User: The target is a CobW C-terminal domain-containing protein from Paracoccus methylarcula: MPVPARGHVPTPAPHGQFASLLLTPDGLVDAEGLAQALAGDPDITRAKGFVPTRTGLALLHVVGHRNSVEAATGDHPVGVVCIGLKGRLDPARLNRAMSDAEAAVRPVS

The starting binder is an antibody Fv: VH: EVQLQQSGAELVKPGASVKLSCTASGFILINYIIHWVKQRPEQGLEWIGRIKPHNGDTKYDPKFQGKATITADTSSNAAYLQLSSLTSEDTAVYFCARLQYESAYWGQGTLVTVSS VL: DIVLTQSPASLAVSLGQRATISCRASESVSDGDASLIHWYQQKPGQPPKLLIYRASNLYSGIPTRFSGSGSRTDFTLTINPVEADDVATYYCQQHYRPPYAFGGGTKLEIK

Structure prediction before any mutation:
């Protein structure tokens, strides 16, 4: 079986396929809190993206139950792509996770 | 190269509607938030609203609620501003913009003239 | 809604001098180190051009004679020294929460 060329990966069938959901903020985000919430979500396989924070732009990365948040700069798409099984990603719950992370920014450290 | 290409000038009658387009090149619209901004002749900038193209979510300045409708079509990589019930107060240049945390890109603007 | 008040409305400055433009927000637009105020330059017939993002960060390709400062509710754009190419209208915008309002603008002229 030949190795597929770059960008020539067949689209998975609808049943049992992975889906993605993009979460976008309107303001600053508690990136650590969001990463922990997404890593704790059983319906999320992976999540990745850039969010604005109190200390600058951050790259959020979730794989399984592991998460990381690291500083970033530059012109990146802002938002977190969440990946999970089709039909299992709940937009309302995941958008609430983003809204909760936005509300959590207010603490001054 | 990131660009926002806006549709051409419009001359419309009071009471009509108009739909303006903003086509993205050099980036994929679904990944970004698109804003619309109004500027009347010799006046300042007024934020109209923004759309999240991936889910169609919109927010508007209250003074444009009912006047403006922002939509997006990810298959054509474009966002749209529809203005309804046009009056002379709607005569302005309308900009679309990709406004981000550390960058901003603006379309060239579309002049809408409301005249009888 | 957050209101941004710019002053002065217009400003005439001699070439080589300092121009100072104020933007005051009706409520804080800052959390931690982040102040969500952006500064734009607009010349007639052109779209706005980003100068300063998040109050004090110079955008790529913008001359170092432009600088921004301030926090919470009080912000300043400084042009020093002013050059002929700086004749324009300057706007602040807050990106803290919608509606993402602009200030009323400040016209800069050379006297």
């Amino acid at each position: 079986m030949p190795v597929p060329a770059r960008g020539h990966v067949p689209t998975p069938a609808p049943h049992g396929q992975f889906a993605s959901l993009l979460l976008t903020p309107d303001g600053l985000v508690d990136a650590e809190g969001l990463a922990q919430a997404l890593a704790g979500d059983p319906d999320i396989t992976r999540a990745k993206g850039f969010v604005p924070t109190r200390t600058g732009l951050a790259l959020l990365h979730v794989v399984g139950h592991r998460n990381s948040v690291e500083a970033a700069t530059g012109d990146h798409p802002v938002g977190v792509v969440c990946i999970g099984l089709k039909g299992r990603l709940d937009p309302a719950r995941l958008n609430r996770a983003m809204s909760d992370a936005e509300a959590a920014v207010r603490p001054v450290s | 190269e990131v660009q926002l290409q806006q549709s051409g000038a419009e001359l419309v009658k009071p009471g009509a509607s108009v739909k303006l387009s903003c086509t993205a090149s050099g980036f994929i619209l679904i990944n970004y938030i698109i804003h619309w901004v109004k500027q009347r002749p010799e006046q300042g900038l007024e934020w109209i609203g923004r759309i999240k193209p991936h889910n169609g979510d919109t927010k508007y300045d209250p003074k444009f609620q009912g006047k403006a409708t922002i939509t997006a079509d990810t298959s054509s990589n474009a966002a749209y501003l529809q203005l309804s019930s046009l009056t002379s107060e709607d005569t302005a240049v309308y900009f679309c913009a990709r406004l981000q945390y550390e960058s901003a890109y603006w379309g060239q603007g579309t002049l809408v003239t409301v005249s009888s | 809604d957050i209101v941004l008040t710019q002053s002065p409305a217009s400003l005439a400055v001699s070439l080589g001098q300092r121009a100072t433009i104020s933007c005051r927000a009706s409520e804080s637009v800052s959390d931690g180190d982040a102040s969500l105020i952006h500064w734009y330059q607009q010349k007639p017939g052109q779209p706005p051009k980003l100068l300063i993002y998040r109050a004090s960060n110079l955008y790529s390709g913008i001359p170092t004679r432009f600088s921004g400062s301030g926090s919470r509710t009080d912000f300043t754009l400084t042009i020093n020294p002013v050059e002929a190419d700086d004749v324009a209208t300057y706007y602040c915008q807050q990106h803290y929460r919608p509606p993402y309002a602009f200030g009323g603008g400040t016209k800069l002229e050379i006297k």

Where does it sit?

Reply: Mostly on target loops around Asp26, Arg54 and Asp75. CDR-H2 faces Thr24 and Asp26, CDR-H3 reaches Pro52 and the stretch around Asp75, and CDR-L1 covers Leu28 and Arg54. All structures here are computed, and each binding change reflects a model's rating of the interface, not a measurement.

Binder residues carry HC or LC for heavy or light chain, numbered sequentially along each; unprefixed residues are the target's.

User: What does LC G32R do?

Reply: The modelled interface deteriorates. This CDR-L1 glycine only grazes the target's Arg54, whereas arginine presses a like charge against it. Repulsion may explain why neighbouring LC Asp33 loses its backbone hydrogen bond to Arg54 and LC Ala34 leaves Leu28. The starting design remains the incumbent, the best so far.

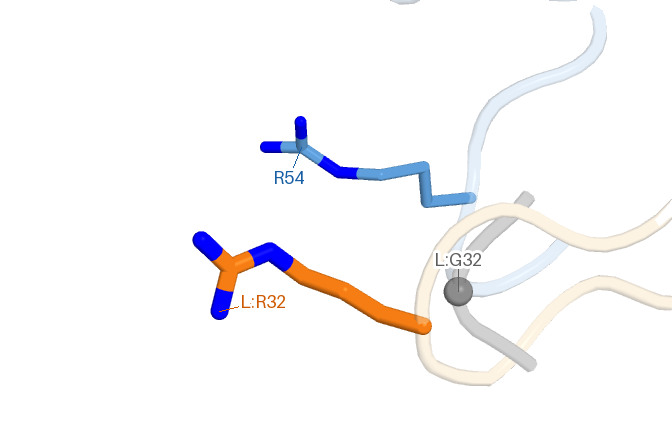
LC G32R beside Arg54, with the old side chain gray, the new one orange and target residues blue. These views use one predicted model apiece and draw its polar contacts as dashes; the description keeps to bonds found in a majority of the models.

User: What about HC H54Y with HC Y105I?

Reply: This mutant is predicted to bind far more weakly and is dropped. HC His54 in CDR-H2 rests against Leu22 and Thr24, while HC Tyr105 in CDR-H3 skims Asp75. The mutant cannot be placed reliably, so its contacts are unknown and neither substitution can be singled out.

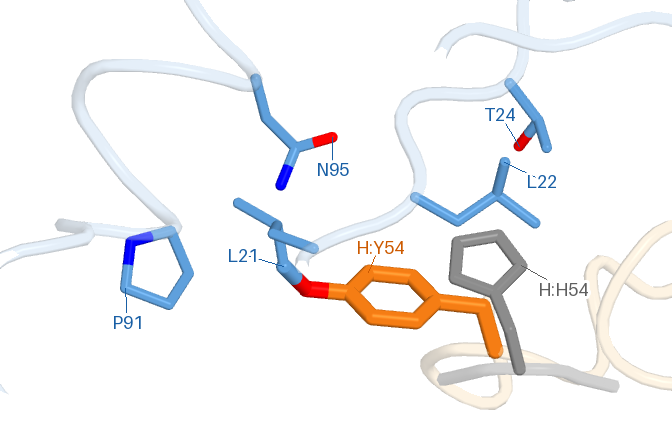
HC H54Y near Leu22 and Thr24.

User: And LC D31Y with LC Y100R?

Reply: The modelled interface deteriorates sharply, so the incumbent stays. The binder sits differently: LC residue 31 trades Arg54 and Val105 for Leu28, Pro52 and Gly56. In CDR-L3, LC Arg100 keeps the tyrosine's hydrogen bond to the Asp26 backbone and adds a salt bridge to Asp26, which apparently cannot offset the rearrangement.

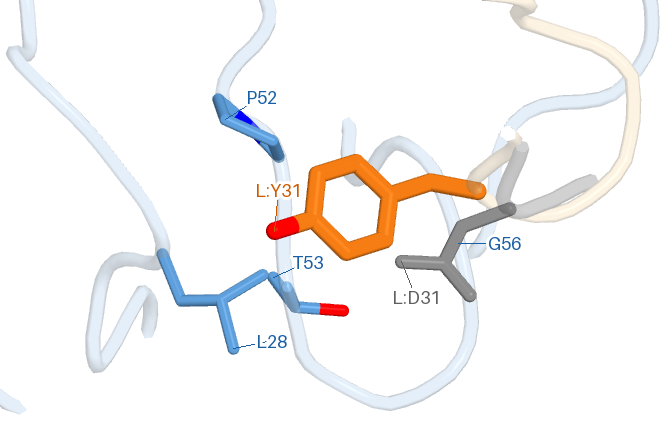
LC D31Y near Leu28, Pro52 and Gly56, with the designs superimposed.

User: How does HC Y32F fare?

Reply: It is predicted to bind more tightly and becomes the incumbent. The CDR-H1 tyrosine lies against Pro77, and phenylalanine touches His76 as well. Shedding the hydroxyl may let the ring settle closer to this loop, even though HC Asp57 now approaches the like-charged Asp26.

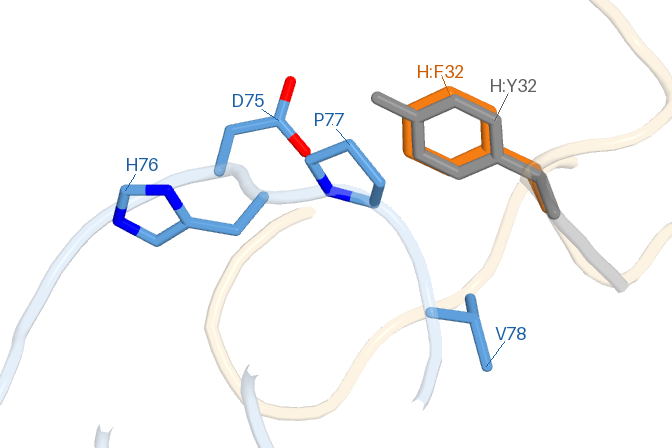
HC Y32F beside His76 and Pro77.

User: What happens with HC N31R and LC R54Y?

Reply: The modelled interface improves, and both are carried forward. HC residue 31 exchanges a backbone hydrogen bond with Val78 for packing against Pro77. In CDR-L2, tyrosine covers Gly56, which the arginine hardly reached; a flat ring plausibly suits the exposed backbone of a glycine. HC Asp57 also withdraws from Asp26. The gain cannot be assigned to either substitution alone.

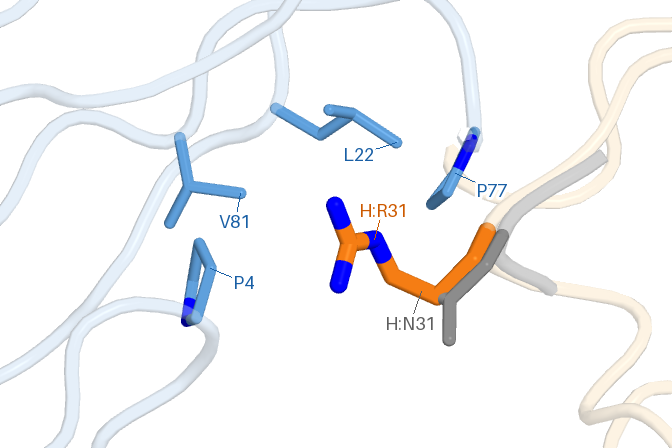
HC N31R near Leu22 and Pro77.

User: And HC K52S?

Reply: Predicted binding is much weaker, so the lysine stays. From CDR-H2 it forms a salt bridge with Asp26 and hydrogen bonds to the side chain and backbone of Thr24. Serine merely touches Thr24, and HC His54 loses its hydrogen bond to the Leu22 backbone. Both reach and positive charge seem to matter here.

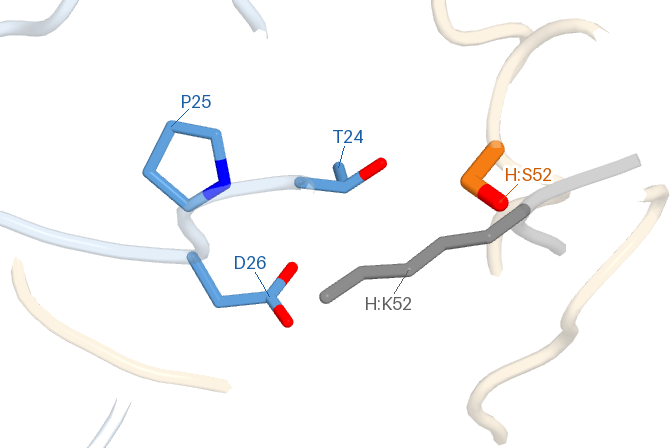
HC K52S beside Thr24 and Asp26.

User: What does HC R31V do?

Reply: The modelled interface is essentially unchanged, and the incumbent keeps its arginine. Valine maintains the Pro77 contact and adds Leu22. Since a small hydrophobic residue serves about as well, the positive charge looks dispensable.

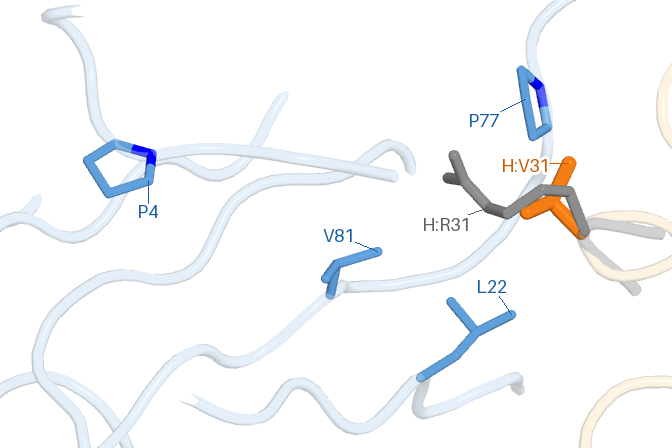
HC R31V near Leu22 and Pro77.

User: How about HC Y105R?

Reply: The mutant is predicted to bind far more weakly and is set aside. Arginine turns the tyrosine's faint contact with Asp75 into a salt bridge, so the contacts do not explain the loss. Perhaps the ring supports CDR-H3, or the new charge sits poorly near HC Arg98, which already pairs with Asp75.

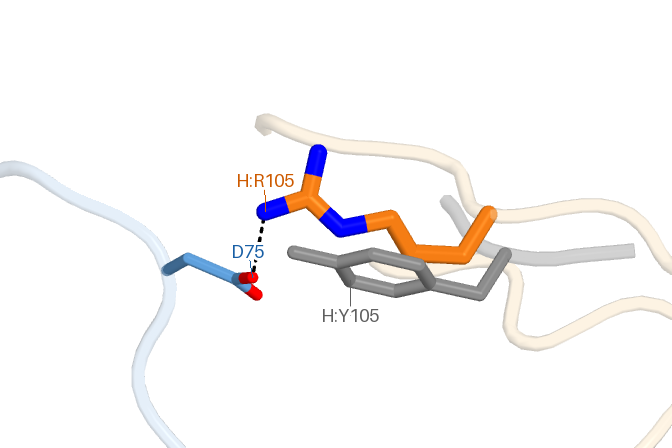
HC Y105R beside Asp75.

User: What about HC F32Y with HC Q100N?

Reply: The modelled interface improves, making this mutant the incumbent. The restored HC Tyr32 keeps Pro77 but gives up His76. In CDR-H3, asparagine makes the same hydrogen bond to the His76 backbone as glutamine. The shorter amide may hold the loop more snugly, but the contacts show no clear cause, and the two substitutions are not separated.

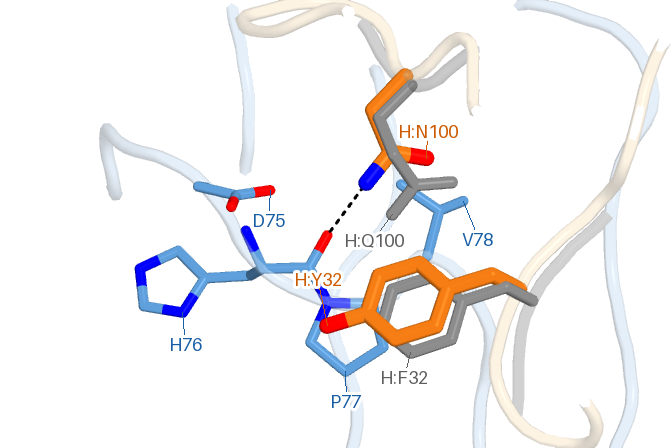
HC Q100N and HC F32Y beside His76 and Pro77.

User: And HC Y105F with LC Y100R?

Reply: Predicted binding stays about level, and neither is kept. HC Phe105 brushes Asp75 as tyrosine does, suggesting that the hydroxyl is unnecessary. LC Arg100 retains the hydrogen bond to the Asp26 backbone but loses the one to its side chain. Its tolerance here hints that LC D31Y drove the earlier loss, although the backgrounds differ.

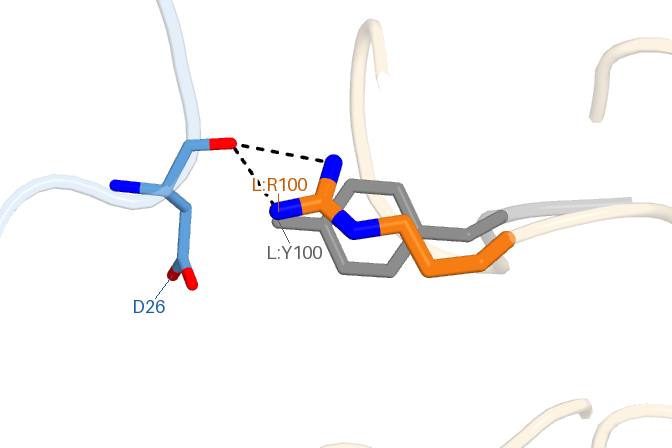
LC Y100R beside Asp26.

User: What do HC Y101R and HC S103T do?

Reply: The modelled interface deteriorates badly, and the incumbent stands. HC Tyr101 lies against Pro52 and Val78 and hydrogen bonds to the Gly27 backbone, while HC Ser103 hydrogen bonds to Asp75. No trustworthy placement emerges for the mutant. Arginine may suit that hydrophobic patch poorly, but threonine's extra methyl could also interfere.

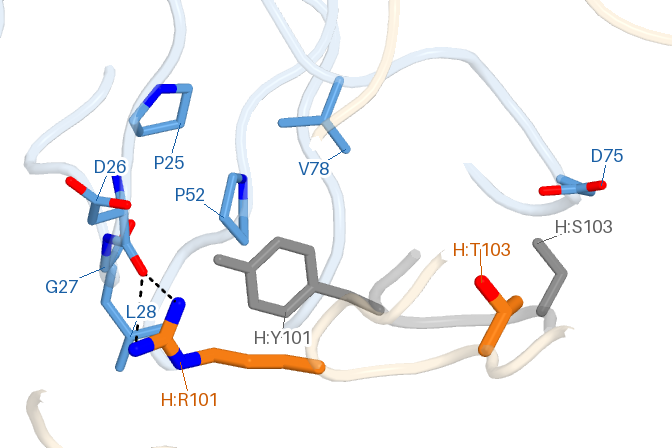
HC Y101R and HC S103T near Gly27, Pro52, Asp75 and Val78.

User: How about HC E102R with LC Y96G?

Reply: There is little change in predicted binding, so the incumbent is retained. HC Arg102 preserves the glutamate's Leu57 contact and hydrogen bond to the Gly74 backbone, and adds one to the Ala72 backbone. Contacts of this kind need no particular charge, which may explain the tolerated reversal. LC residue 96 only skirts Asp26, Gly27 and Leu28 either way. Elsewhere, HC Arg98 loses its salt bridge to Asp75, while HC Asn100 hydrogen bonds to that aspartate and LC Asp31 pairs with Arg54.

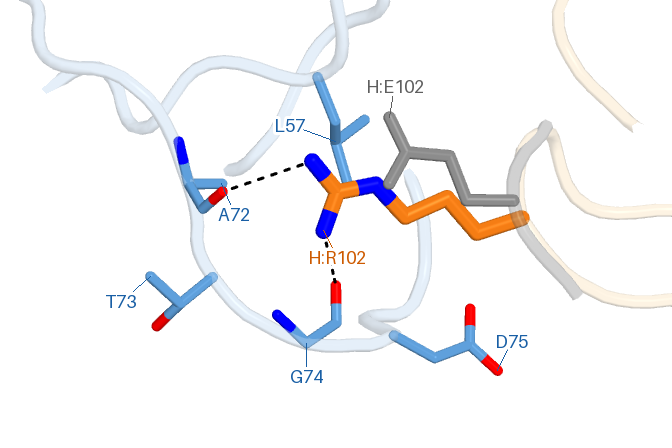
HC E102R near Leu57, Ala72 and Gly74.

User: And HC S103L?

Reply: A large deterioration in the modelled interface leaves serine in place. Leucine still touches Asp75 but cannot hydrogen bond to it. HC Asn100 and HC Glu102 also lose their bonds to the His76 and Gly74 backbones, suggesting that hydrophobic bulk beside the carboxylate unsettles CDR-H3.

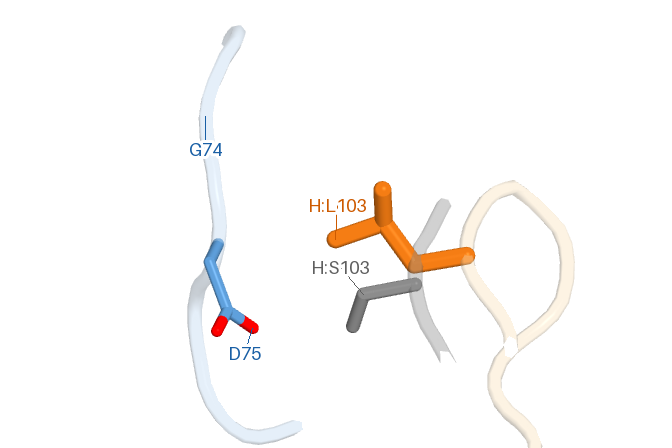
HC S103L beside Gly74 and Asp75.

User: What about HC Y101F with HC S103R?

Reply: This pair is predicted to bind more weakly and is not adopted. Phenylalanine keeps Pro52 and Val78 and touches Asp26 and Gly27, but loses the hydrogen bond to Gly27. Arginine leans on Asp75 with neither a salt bridge nor serine's hydrogen bond, and HC Glu102 again releases Gly74. Either substitution could be responsible.

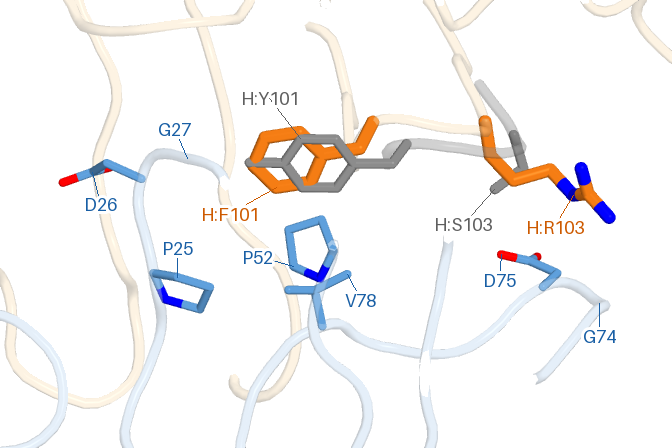
HC Y101F and HC S103R near Gly27, Pro52, Asp75 and Val78.

User: How do HC N100T and HC Y101T fare?

Reply: Much weaker binding is predicted, so the incumbent holds. HC Thr100 touches Val78 but lacks the hydrogen bond to His76. HC Thr101 keeps only Pro52, and CDR-L1 loses contacts with Arg54 and Leu28. The threonines are probably too short to replace the amide and the ring, though their effects cannot be separated.

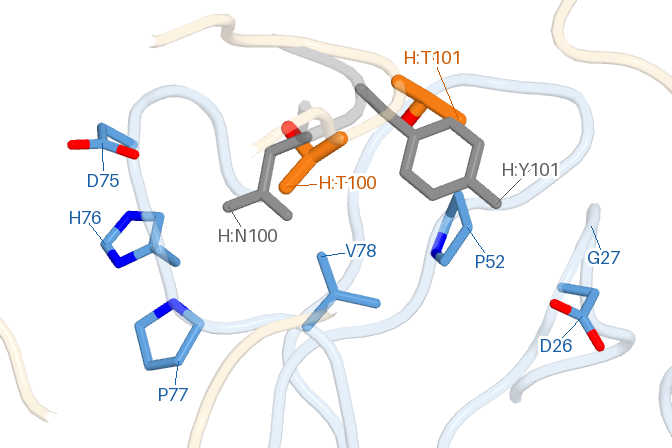
HC Y101T and HC N100T near Gly27, Pro52, His76 and Val78.

User: And HC R98N with HC Y105W?

Reply: The modelled interface deteriorates severely, and both are discarded. The mutant's position on the target is too uncertain to read contacts from. Asparagine cannot reproduce HC Arg98's salt bridge with Asp75, but an earlier mutant loses that bridge at no net predicted cost. Tryptophan's bulk, or a change in the shape of CDR-H3, may therefore contribute.

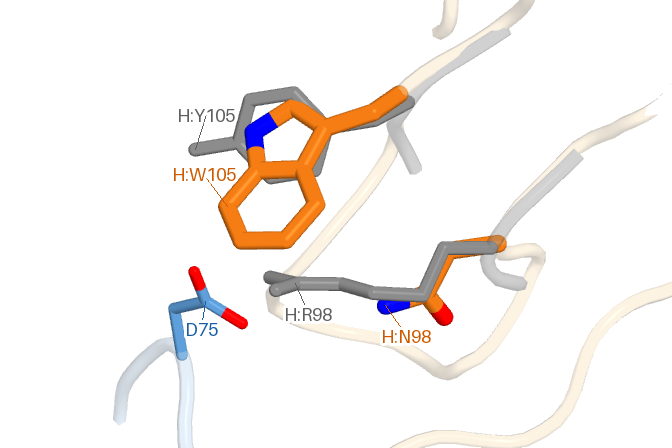
HC R98N and HC Y105W beside Asp75, with the designs superimposed.

User: Which design is best overall?

Reply: The incumbent, which differs from the start by HC N31R, HC Q100N and LC R54Y, with HC Tyr32 restored. It is predicted to bind far more tightly than the starting design, with a confidently modelled interface.

Its sequence is: VH: EVQLQQSGAELVKPGASVKLSCTASGFILIRYIIHWVKQRPEQGLEWIGRIKPHNGDTKYDPKFQGKATITADTSSNAAYLQLSSLTSEDTAVYFCARLNYESAYWGQGTLVTVSS VL: DIVLTQSPASLAVSLGQRATISCRASESVSDGDASLIHWYQQKPGQPPKLLIYYASNLYSGIPTRFSGSGSRTDFTLTINPVEADDVATYYCQQHYRPPYAFGGGTKLEIK

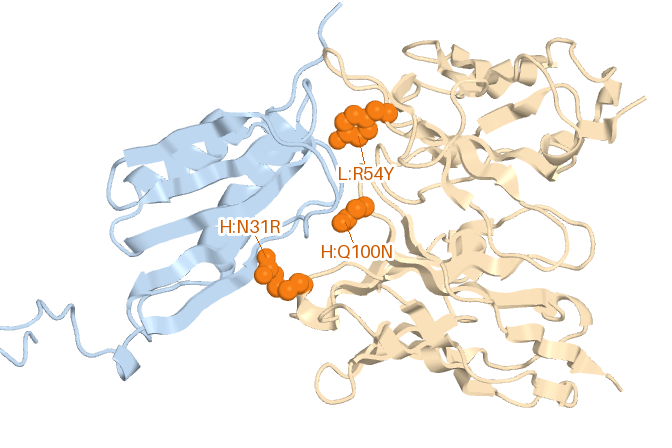
The final complex, with the target pale blue, the binder pale orange and side chains that differ from the start as orange spheres.

User: What does this target want from a binder?

Reply: The predictions favor long, positive side chains around Asp26, where HC Arg50, HC Lys52 and HC Lys59 form salt bridges. The evidence is strongest for HC Lys52, which also holds Thr24. At Asp75 they favor the small hydroxyl of HC Ser103, alongside HC Arg98. The best design also has a short amide, HC Asn100, bonding to the His76 backbone, and aromatic rings against Pro52 and Val78 (HC Tyr101), Pro77 (HC Tyr32) and Gly56 (LC Tyr54), though their individual contributions are less certain.

HC positions 31 and 102 and LC positions 96 and 100 appear more forgiving, while HC position 105 fares best with tyrosine or phenylalanine. The predictions argue against shortening HC Lys52, adding bulk at HC position 103, removing the ring at HC position 101, or placing arginine at LC position 32, beside the target's Arg54. Nor do they reward every new salt bridge: the one from HC Arg105 comes with much weaker predicted binding.